Antibody side chains at the surface of RaiA

A lone tryptophan stands among the many charged side chains on the strands of the target, the ribosome-associated translation inhibitor RaiA. The binder facing it is an antibody Fv. All structures and binding outcomes here are computational predictions, and none comes from an experiment.

Target sequence: MQINLKTTNIQITPQTRDYAERKVNSLEKFILGMDESVQAWVELEKTTNHHQKGDIYRAEIQIRIPHYNRGARAEATHESLNEAIDDAHDEMKIELEKIKDKKISLARRGARLFKKFIPFLK

Starting design: VH: EVQLVQSGAEVKKPGSSVKVSCKASGGTISNAEISWVRQAPGQGLEWMGGITPILARINYAQKFQGRVTITADESTSTAYMELSSLRSEDTAVYYCARQLTWGNREVSWGQGTLVTVSS VL: NFMLTQPHSVSESPGKTVTISCTRSSGKIKRFSVYWYQQRPGSAPTTVIYRGSNRPSGVPDRFSGSIDSSSNSASLTISGLKTEDEADYYCQSSTLGGSYQVFGGGTKLTVL

The two are predicted to dock like this:
């Protein structure tokens, strides 16, 4: 999956960048017909300038799936950047599974209608 | 700077439909989320739904499902919200709001469109 | 789905500090972005805080946003109150995936 990653108000280590990219790439298995057209946009952000309670981090994942004619977005915030990444990943998994299930259901319905129609066209 | 300009005020009869436009100038709507929010007189803000054209994604609030249609014309940078089967309770100011899905994520608001539903 | 609960009204004197709370009824508020809007009478809303604690350009730094995980709430804090801050304030957040969005009921701030 082609991944576009940006950071806002934070510097991240190469290890953290690699972690985020691995988590996003693990989502490929939830996409039917995965191909080169599928792209992800990831934003990792420190949303706070805390002086009393520590920082809050946001992770956002957007995935565009052209052959579905659809995309998905998930985001999460957490006191830990890695946990925000995990939470956003888990939410994106749920969204991708819903889209995939709908695609499978529509394909099965279309196939049944086509079979019903074809016996009368000889 | 992006500015959102909405269509003018409308007076409608119960049972009719209204279509409010929201034109973005100085920016595109293709990679933006356009949300529709209404405010009845003396009341708070109520989210109606939104569209994100680059994701081919439209969401509606359950309360308006079946009565609201949100569309976008990317070539004119204009979003639309149509509300059907109007009731007196639909009298409100209707706002559009825009936020980029990538880059600067500040939220911009349109000026509002007053829709009055009366017999 | 979920609700965001705000106090109906708050008041404070010029120069003082006020905090407006926004409590989420279900789901951990820290997992979602929180937005704050100011609305003066007869005007469209304007954004004072987006995605947690970010201020748009032109919004004074006396406006700040924060999250309290233990009470599952967000807060808008306005320090050095001015009479021009008198307005209605709304918080906003979403469900997982951003498929449904909710506004708080709004808080009328009076500066006396």
């Amino acid at each position: 999956m082609q991944i576009n990653l940006k950071t806002t108000n934070i510097q991240i280590t190469p290890q953290t960048r690699d972690y985020a990219e691995r988590k996003v790439n693990s989502l490929e298995k939830f996409i039917l017909g995965m191909d080169e057209s599928v792209q992800a946009w990831v934003e990792l952000e420190k949303t706070t300038n805390h002086h009393q309670k520590g920082d809050i981090y946001r992770a956002e994942i957007q995935i565009r799936i052209p052959h579905y004619n659809r995309g998905a977005r998930a985001e999460a915030t957490h006191e830990s950047l890695n946990e925000a990444i995990d939470d956003a990943h888990d939410e994106m998994k749920i969204e991708l599974e819903k889209i995939k299930d709908k695609k499978i259901s529509l394909a099965r319905r279309g196939a049944r209608l086509f079979k019903k129609f074809i016996p009368f066209l000889k | 700077e992006v500015q959102l300009v909405q269509s003018g005020a409308e007076v409608k009869k119960p049972g009719s439909s209204v279509k409010v436009s929201c034109k973005a100038s100085g920016g595109t709507i293709s990679n933006a989320e356009i949300s529709w929010v209404r405010q009845a007189p003396g009341q708070g803000l109520e989210w109606m739904g939104g569209i994100t054209p680059i994701l081919a994604r439209i969401n509606y609030a359950q309360k308006f499902q079946g009565r609201v249609t949100i569309t976008a014309d990317e070539s004119t940078s204009t979003a639309y919200m149509e509300l059907s089967s109007l009731r007196s309770e639909d009298t409100a100011v209707y706002y559009c709001a825009r936020q980029l899905t990538w880059g600067n994520r500040e939220v911009s608001w349109g000026q509002g469109t007053l829709v009055t539903v009366s017999s | 789905n979920f609700m965001l609960t705000q106090p109906h009204s708050v008041s404070e004197s010029p120069g003082k500090t006020v905090t407006i709370s926004c409590t989420r009824s279900s789901g951990k508020i820290k997992r979602f972005s929180v937005y704050w809007y100011q609305q003066r009478p007869g005007s469209a809303p304007t954004t004072v805080i987006y995605r947690g604690s970010n201020r748009p350009s032109g919004v004074p730094d006396r406006f700040s946003g924060s999250i309290d995980s233990s009470s599952n709430s967000a807060s808008l804090t306005i320090s050095g109150l001015k009479t021009e801050d008198e307005a209605d304030y709304y918080c906003q957040s979403s469900t997982l995936g951003g498929s449904y969005q909710v506004f708080g009921g709004g808080t009328k701030l009076t500066v006396l």

Binder residues carry H: for the heavy chain or L: for the light chain, and residues without a prefix belong to RaiA. Numbering runs sequentially along each chain, not by an antibody scheme. Each round makes swaps in the incumbent, the best design so far, and is judged against it. Swaps carry forward only when the variant becomes the incumbent.

Round 1. What does H:I54Y + L:S33E do to the starting design?

Prediction: Binding is greatly reduced. Beforehand, the backbone of H:Ile54 hydrogen-bonds to Arg64, and L:Ser33 bonds to Glu75. The variant cannot be placed reliably, so its contacts are unknown. A glutamate beside Glu75 could be repelled, although the bulky tyrosine may also contribute.

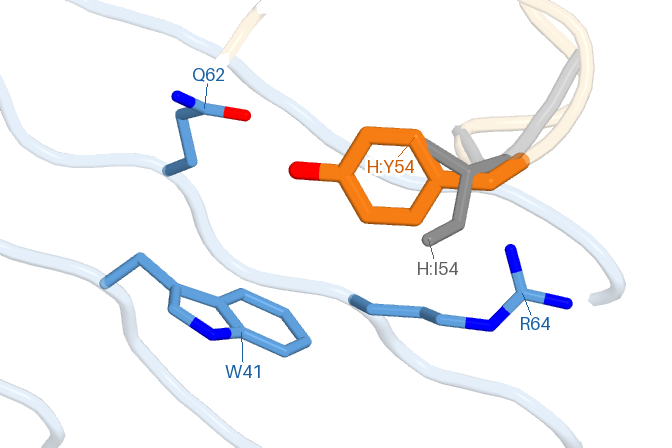
H:I54Y overlaid on the earlier pose near Trp41, Gln62 and Arg64, with the old side chain gray, the new one orange and target residues blue. The close-ups each come from a single predicted structure, whose polar contacts are dashed; a bond that most other predictions lack is treated as absent in the text.

Round 2. How does H:R57K + L:F32L fare?

Prediction: The calculation disfavors it. In the incumbent, H:Arg57 lies near the similarly charged Arg73, while L:Phe32 only grazes Thr77. Lysine keeps the charge and leucine stays hydrophobic, yet no dependable pose emerges. The old contacts do not explain the loss.

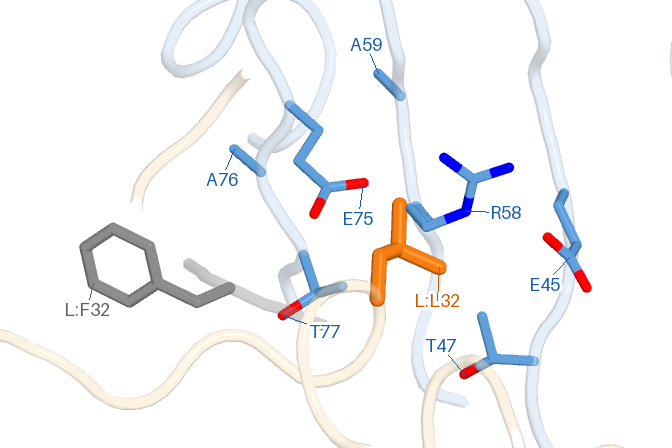
L:F32L overlaid on the earlier pose, with Glu45, Arg58, Glu75 and Thr77.

Round 3. What follows from L:K30L + L:R31E in CDR-L1?

Prediction: Computed binding is improved, and this variant becomes the incumbent. L:Lys30 gives up hydrogen bonds to Thr77 and His78, and L:Arg31 loses its salt bridge to Asp87. In a shifted pose, L:Leu30 rests against Glu79 and L:Glu31 hardly reaches Thr77. Elsewhere, H:Leu55 meets Gln62, framework residue L:Ile67 meets Ile56, and L:Ser69 bonds to His50. The gain may come from this broader resettling.

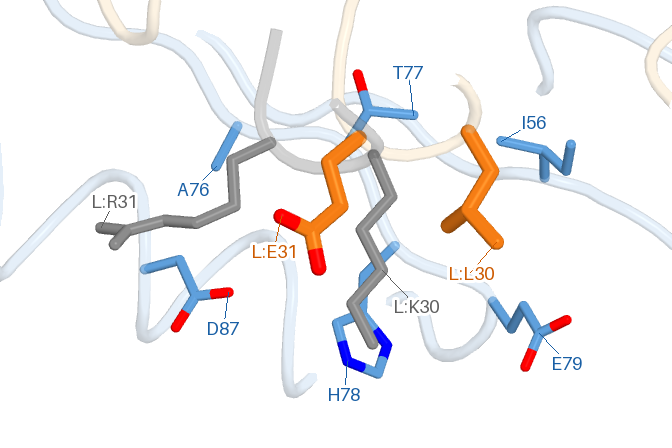
L:K30L + L:R31E with Ile56, Thr77, His78, Glu79 and Asp87.

Round 4. What happens with H:T101S + L:S53T?

Prediction: Modelled binding is reduced. H:Ser101 keeps the backbone hydrogen bond to Gln62. L:Thr53 still touches Thr48 but lacks the serine's bonds to the Thr47 backbone, perhaps because its branched side chain fits this loop less easily. The bonds from H:Gly103 to Lys6 and L:Ser69 to His50 also disappear.

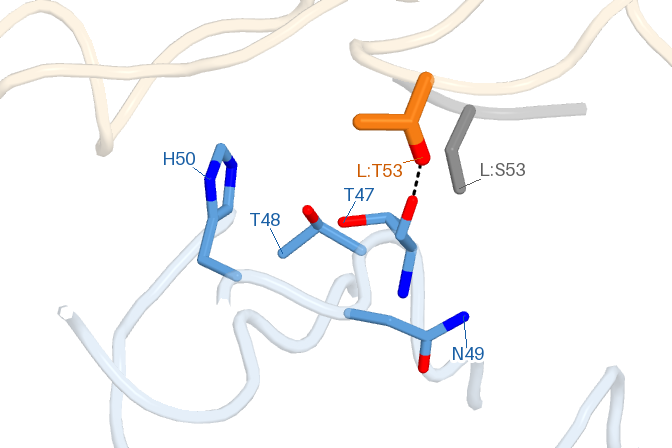
L:S53T beside Thr47, Thr48, Asn49 and His50.

Round 5. How does H:A56D + H:G103Q compare with the incumbent?

Prediction: The pair is disfavored. H:Asp56 retains the alanine's contact with Arg70 and adds a salt bridge, but H:Gln103 loses the glycine's backbone bond to Lys6. L:Ser53 gains a bond to Asn49, while H:Leu55 leaves Gln62 and L:Ser69 leaves His50. The new charge pair apparently fails to offset the losses, possibly because CDR-H3 needs glycine's flexibility.

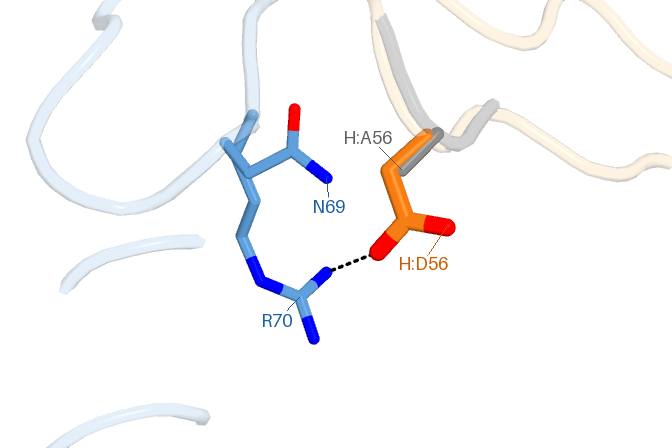
H:A56D next to Asn69 and Arg70.

Round 6. What is the effect of H:R57W + L:G97W?

Prediction: Expected binding is sharply reduced. H:Arg57 starts near Arg73, and L:Gly97 lightly brushes Arg73 and Glu75. With both tryptophans, the binder's placement becomes uncertain. A large ring in place of glycine may crowd CDR-L3, though this round cannot separate the swaps.

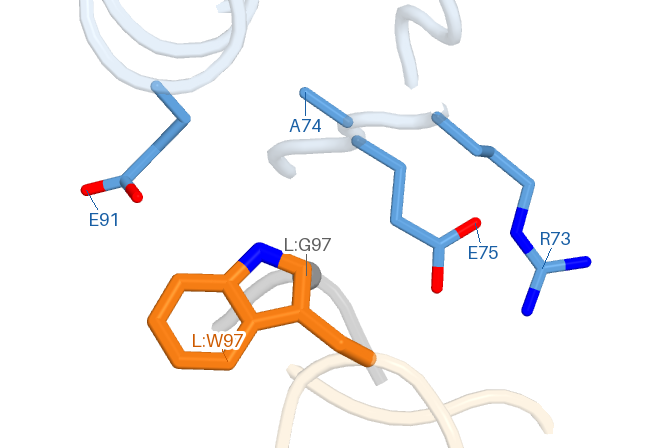
L:G97W with Arg73, Ala74, Glu75 and Glu91.

Round 7. Where does H:T101R + H:W102S leave the design?

Prediction: The calculation disfavors the change. In the incumbent, the H:Thr101 backbone bonds to Gln62, and H:Trp102 covers Asn4, Lys6, Trp41 and Val42. The variant takes a different pose, where H:Arg101 pairs with the helix residue Glu91 and H:Ser102 finds no lasting partner. Losing the broad aromatic ring plausibly removes an anchor on the strands.

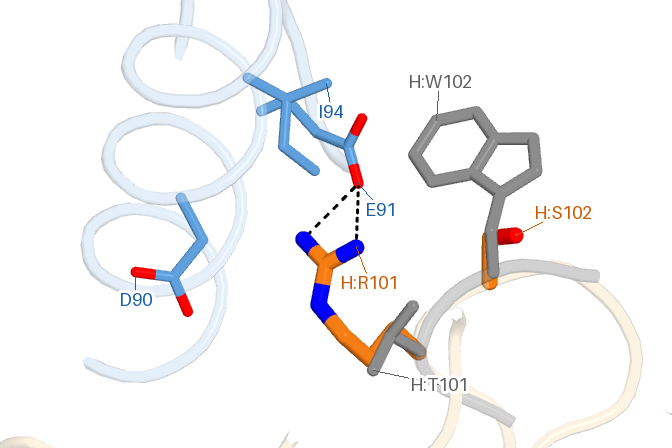
H:T101R + H:W102S near Asp90, Glu91 and Ile94, with the old binder overlaid on the new pose.

Round 8. What comes of L:L30I + L:G97S?

Prediction: The calculation favors this pair, making it the incumbent. L:Ile30 keeps the leucine's contact with Glu79, reaches Ile56 and bonds through its backbone to Thr77. L:Ser97 settles against Glu95, whereas glycine made only glancing contacts. Backbone-to-backbone bonds form from L:Glu31 to Thr77 and from L:Leu96 to Glu75, suggesting that both loops sit better along the strand. H:Ala56 also meets Asn69, though L:Ser69 releases His50.

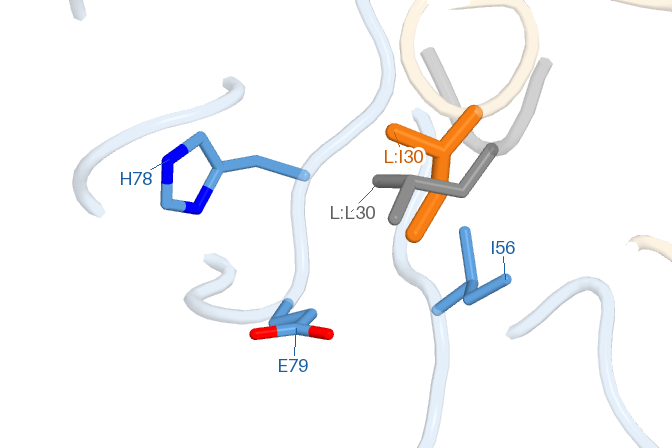
L:L30I among Ile56, His78 and Glu79.

Round 9. How does the design respond to H:G103A + L:E31D?

Prediction: Modelled binding is greatly reduced. H:Ala103 loses the glycine's backbone bond to Lys6. L:Asp31 keeps a hydrogen bond to Thr77 but drops the pairing between their backbones, and L:Ser53 switches its bonding from Thr47 to Thr48. Either the added methyl group or the shorter acid might disturb a loop's fit.

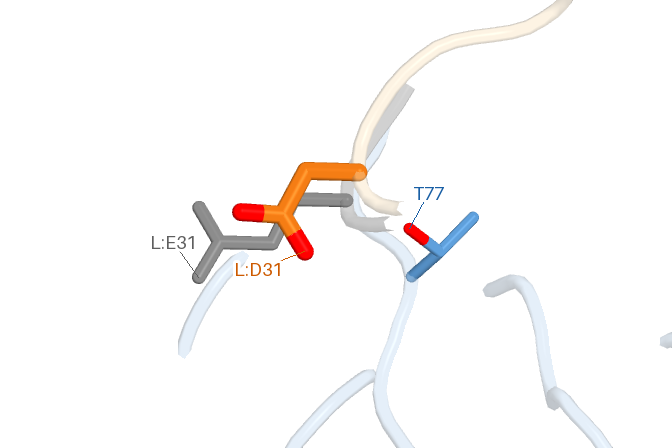
L:E31D beside Thr77.

Round 10. What does H:A56G + L:S97G do?

Prediction: It reduces computed binding. The glycines give up the close contacts of H:Ala56 with Asn69 and L:Ser97 with Glu95. The backbone pairings with Thr77 and Glu75 vanish too, although H:Thr101 gains a bond to Arg64. Together with round 8, this suggests that L:Ser97 helps hold the light chain against the strand.

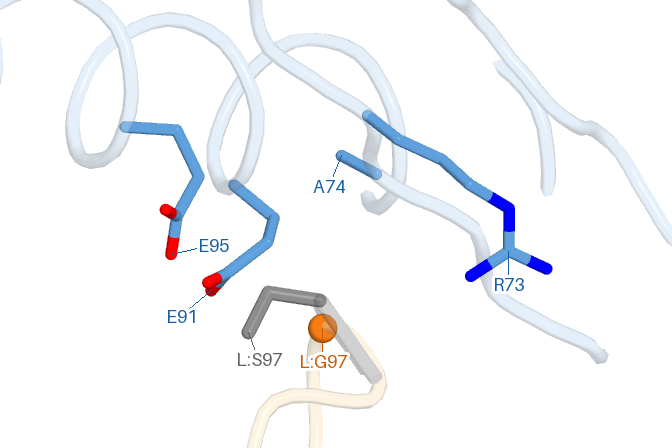
L:S97G with Arg73, Ala74, Glu91 and Glu95.

Round 11. What is the outcome of H:L55N + L:F32S?

Prediction: The variant is strongly disfavored. H:Leu55 lies against Arg64 and Gly71 and pairs with the Gly71 backbone, whereas asparagine merely rests on Gly71. L:Ser32 loses the phenylalanine's backbone bond to Thr77, and L:Ile30 parts from Glu79. Both swaps replace a hydrophobic side chain with a polar one, which may loosen the packing that positions these backbones.

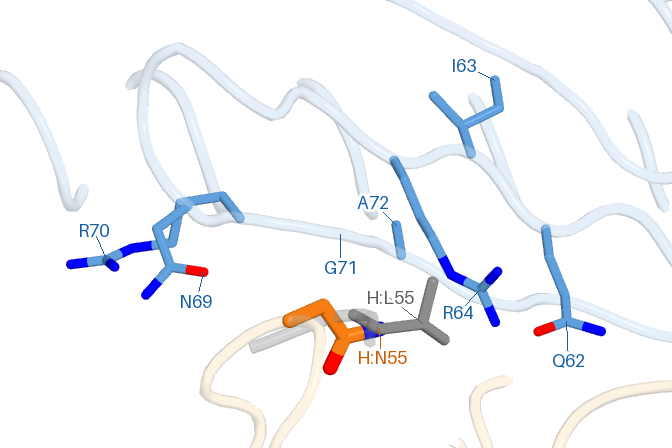
H:L55N near Gln62, Arg64, Gly71 and Ala72.

Round 12. How does L:E31D + L:N54D turn out?

Prediction: Expected binding is reduced. This time L:Asp31 preserves the bonds to Thr77, but it sits near the negative Asp87. L:Asp54 loses the asparagine's hydrogen bond to Glu45, as expected when an acid replaces a donor. L:Ile67 gains a backbone bond to His50, while L:Ser53 loses its bond to Thr47. Charge repulsion at either swapped position could contribute.

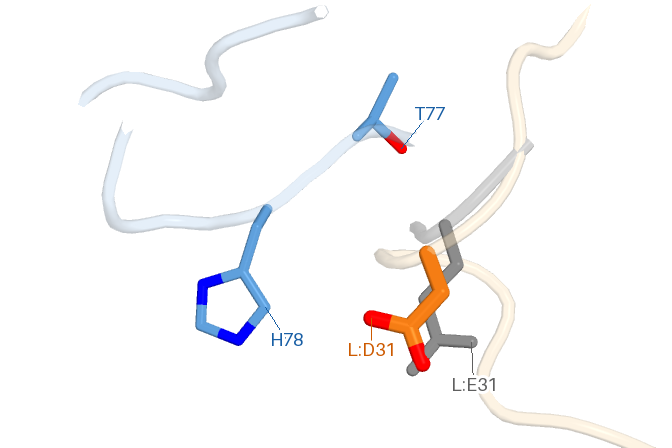
L:E31D with Thr77 and His78.

Round 13. What changes with H:R57W + H:R105H?

Prediction: Computed binding is essentially unchanged, so the incumbent stays. H:Arg57 only skims Gly71 and Arg73, and tryptophan there makes no consistent contact. H:Arg105 forms salt bridges with Glu43 and Glu60 but lies near the positive Lys6 and Arg58. Histidine instead touches and hydrogen-bonds to Glu43, while L:Arg51 moves its salt bridge from Glu45 to Glu60. Lost attraction and relieved repulsion may cancel. The apparent tolerance of H:Trp57 also points to L:Trp97 as the likelier problem in round 6.

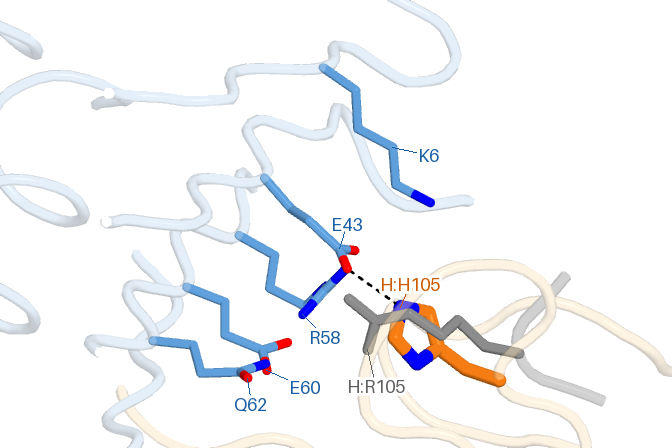
H:R105H among Lys6, Glu43, Arg58, Glu60 and Gln62.

Round 14. How does L:S53Q + L:L96F fare?

Prediction: Modelled binding is improved, and both swaps join the incumbent. Where serine bonds to the Thr47 backbone, L:Gln53 pairs its own backbone with Thr47, lies against Thr48 and bonds to the Asn49 backbone, probably helped by its longer reach. L:Phe96 keeps the leucine's backbone bond to Glu75 and its contacts with Ala76 and Glu91, though it no longer presses against Glu75. H:Gly103 loses its bond to Lys6, so that bond seems dispensable, and H:Arg105 is no longer close to that lysine's charge.

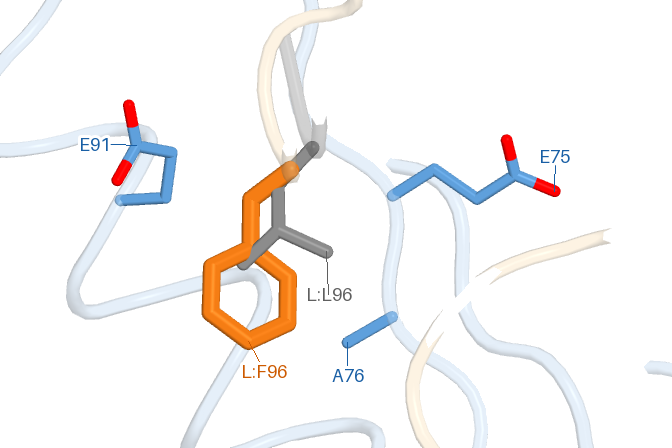
L:L96F beside Glu75, Ala76 and Glu91.

Round 15. What results from H:T101D + L:Q53Y?

Prediction: The calculation disfavors it. H:Asp101 still hydrogen-bonds to Gln62, though no longer through its backbone. L:Tyr53 leans on Thr47 and Ile56 but forfeits the glutamine's bonds to Thr47 and Asn49. As in round 4, packing alone may be a poor substitute for hydrogen bonds to this loop.

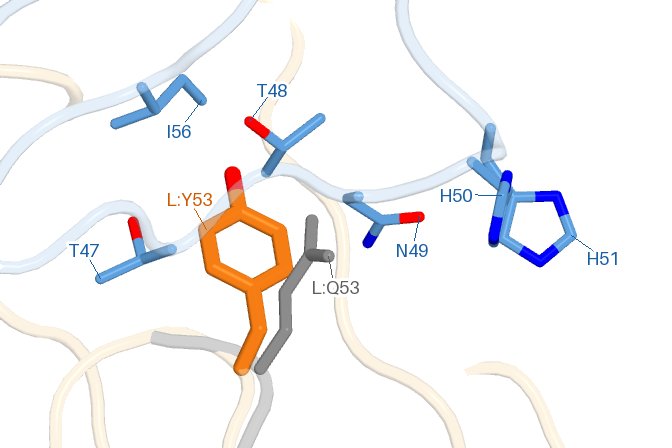
L:Q53Y with the Thr47 to His51 stretch and Ile56.

Round 16. What happens under L:F32S + L:S33I?

Prediction: Expected binding is reduced by a wide margin. The pose shifts, L:Ser32 loses the backbone bond to Thr77, and L:Ile33 has no hydroxyl to replace the serine's bond to Glu75. Neighboring L:Glu31 also loses its bonds to Thr77, suggesting that this stretch of CDR-L1 works as a unit.

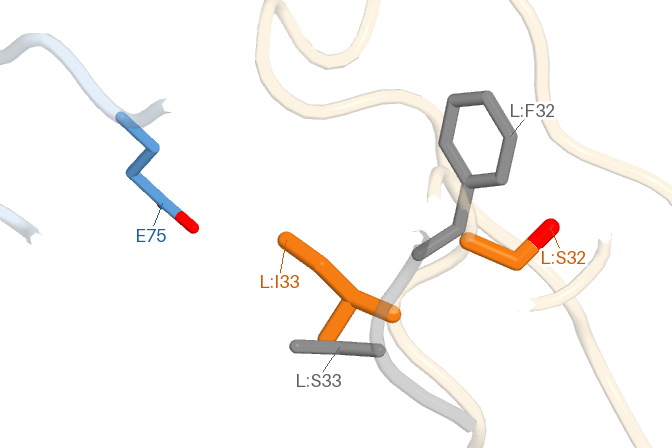
L:F32S + L:S33I near Glu75, with the old binder overlaid on the new pose.

Round 17. How does L:E31T + L:F32L compare?

Prediction: It is heavily disfavored. Both positions lose their backbone bonds to Thr77 as the pose moves. L:Thr31 ends up faintly touching Thr47 and Thr48, and L:Leu32 sits against Glu45 and Thr47. L:Ile30 also leaves Ile56, and H:Trp102 leaves Val42. The phenylalanine ring may help keep CDR-L1 aligned, although it is never swapped alone.

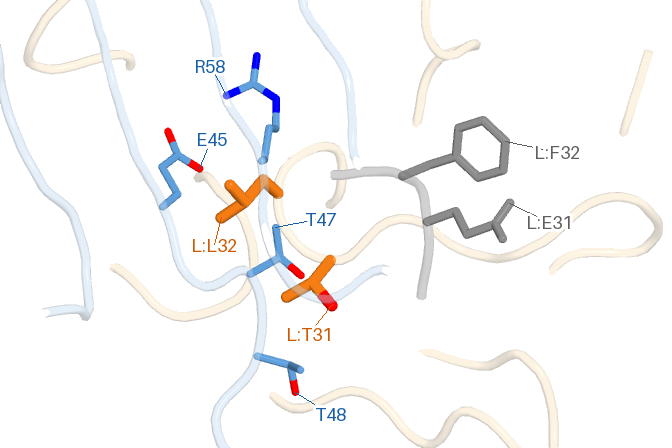
L:E31T + L:F32L near Glu45, Thr47, Thr48 and Arg58, with the old binder overlaid on the new pose.

The best design overall is the incumbent from round 14, with predicted binding greatly improved over the start and a confidently modelled interface. Its net changes are L:K30I + L:R31E + L:S53Q + L:L96F + L:G97S.

Final design: VH: EVQLVQSGAEVKKPGSSVKVSCKASGGTISNAEISWVRQAPGQGLEWMGGITPILARINYAQKFQGRVTITADESTSTAYMELSSLRSEDTAVYYCARQLTWGNREVSWGQGTLVTVSS VL: NFMLTQPHSVSESPGKTVTISCTRSSGKIIEFSVYWYQQRPGSAPTTVIYRGQNRPSGVPDRFSGSIDSSSNSASLTISGLKTEDEADYYCQSSTFSGSYQVFGGGTKLTVL

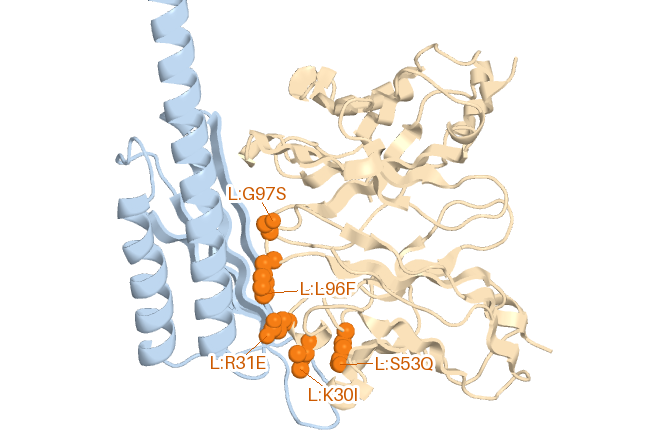
The final complex, with RaiA pale blue, the binder pale orange and the side chains that differ from the start as orange spheres.

Because the swaps come in pairs, preferences at single positions remain inferences. The predictions favor a binder that hydrogen-bonds its backbone along Glu75 to Thr77. Around those bonds they favor hydrophobic L:Ile30 against Ile56 and Glu79, L:Glu31 despite nearby Asp87, aromatic L:Phe32, and a small donor, L:Ser33, for Glu75. L:Phe96 and compact L:Ser97 extend the contact to the helix at Glu91 and Glu95. Neutral amides suit CDR-L2, with L:Gln53 along Thr47 to Asn49 and L:Asn54 facing Glu45.

On the heavy chain, the predictions favor keeping hydrophobic H:Ile54, H:Leu55 and H:Ala56 against Arg64, Gly71 and Asn69, and the broad ring of H:Trp102 over Lys6, Trp41 and Val42, flanked by H:Thr101 and H:Gly103. H:Arg57 and H:Arg105 appear more open to change. The calculation disfavors variants that shrink L:Phe32 or H:Trp102, enlarge H:Gly103, put tryptophan at L:97, or face Glu45 or Glu75 with an acid. On this highly charged target, it appears to reward close fit and backbone hydrogen bonds more than added salt bridges.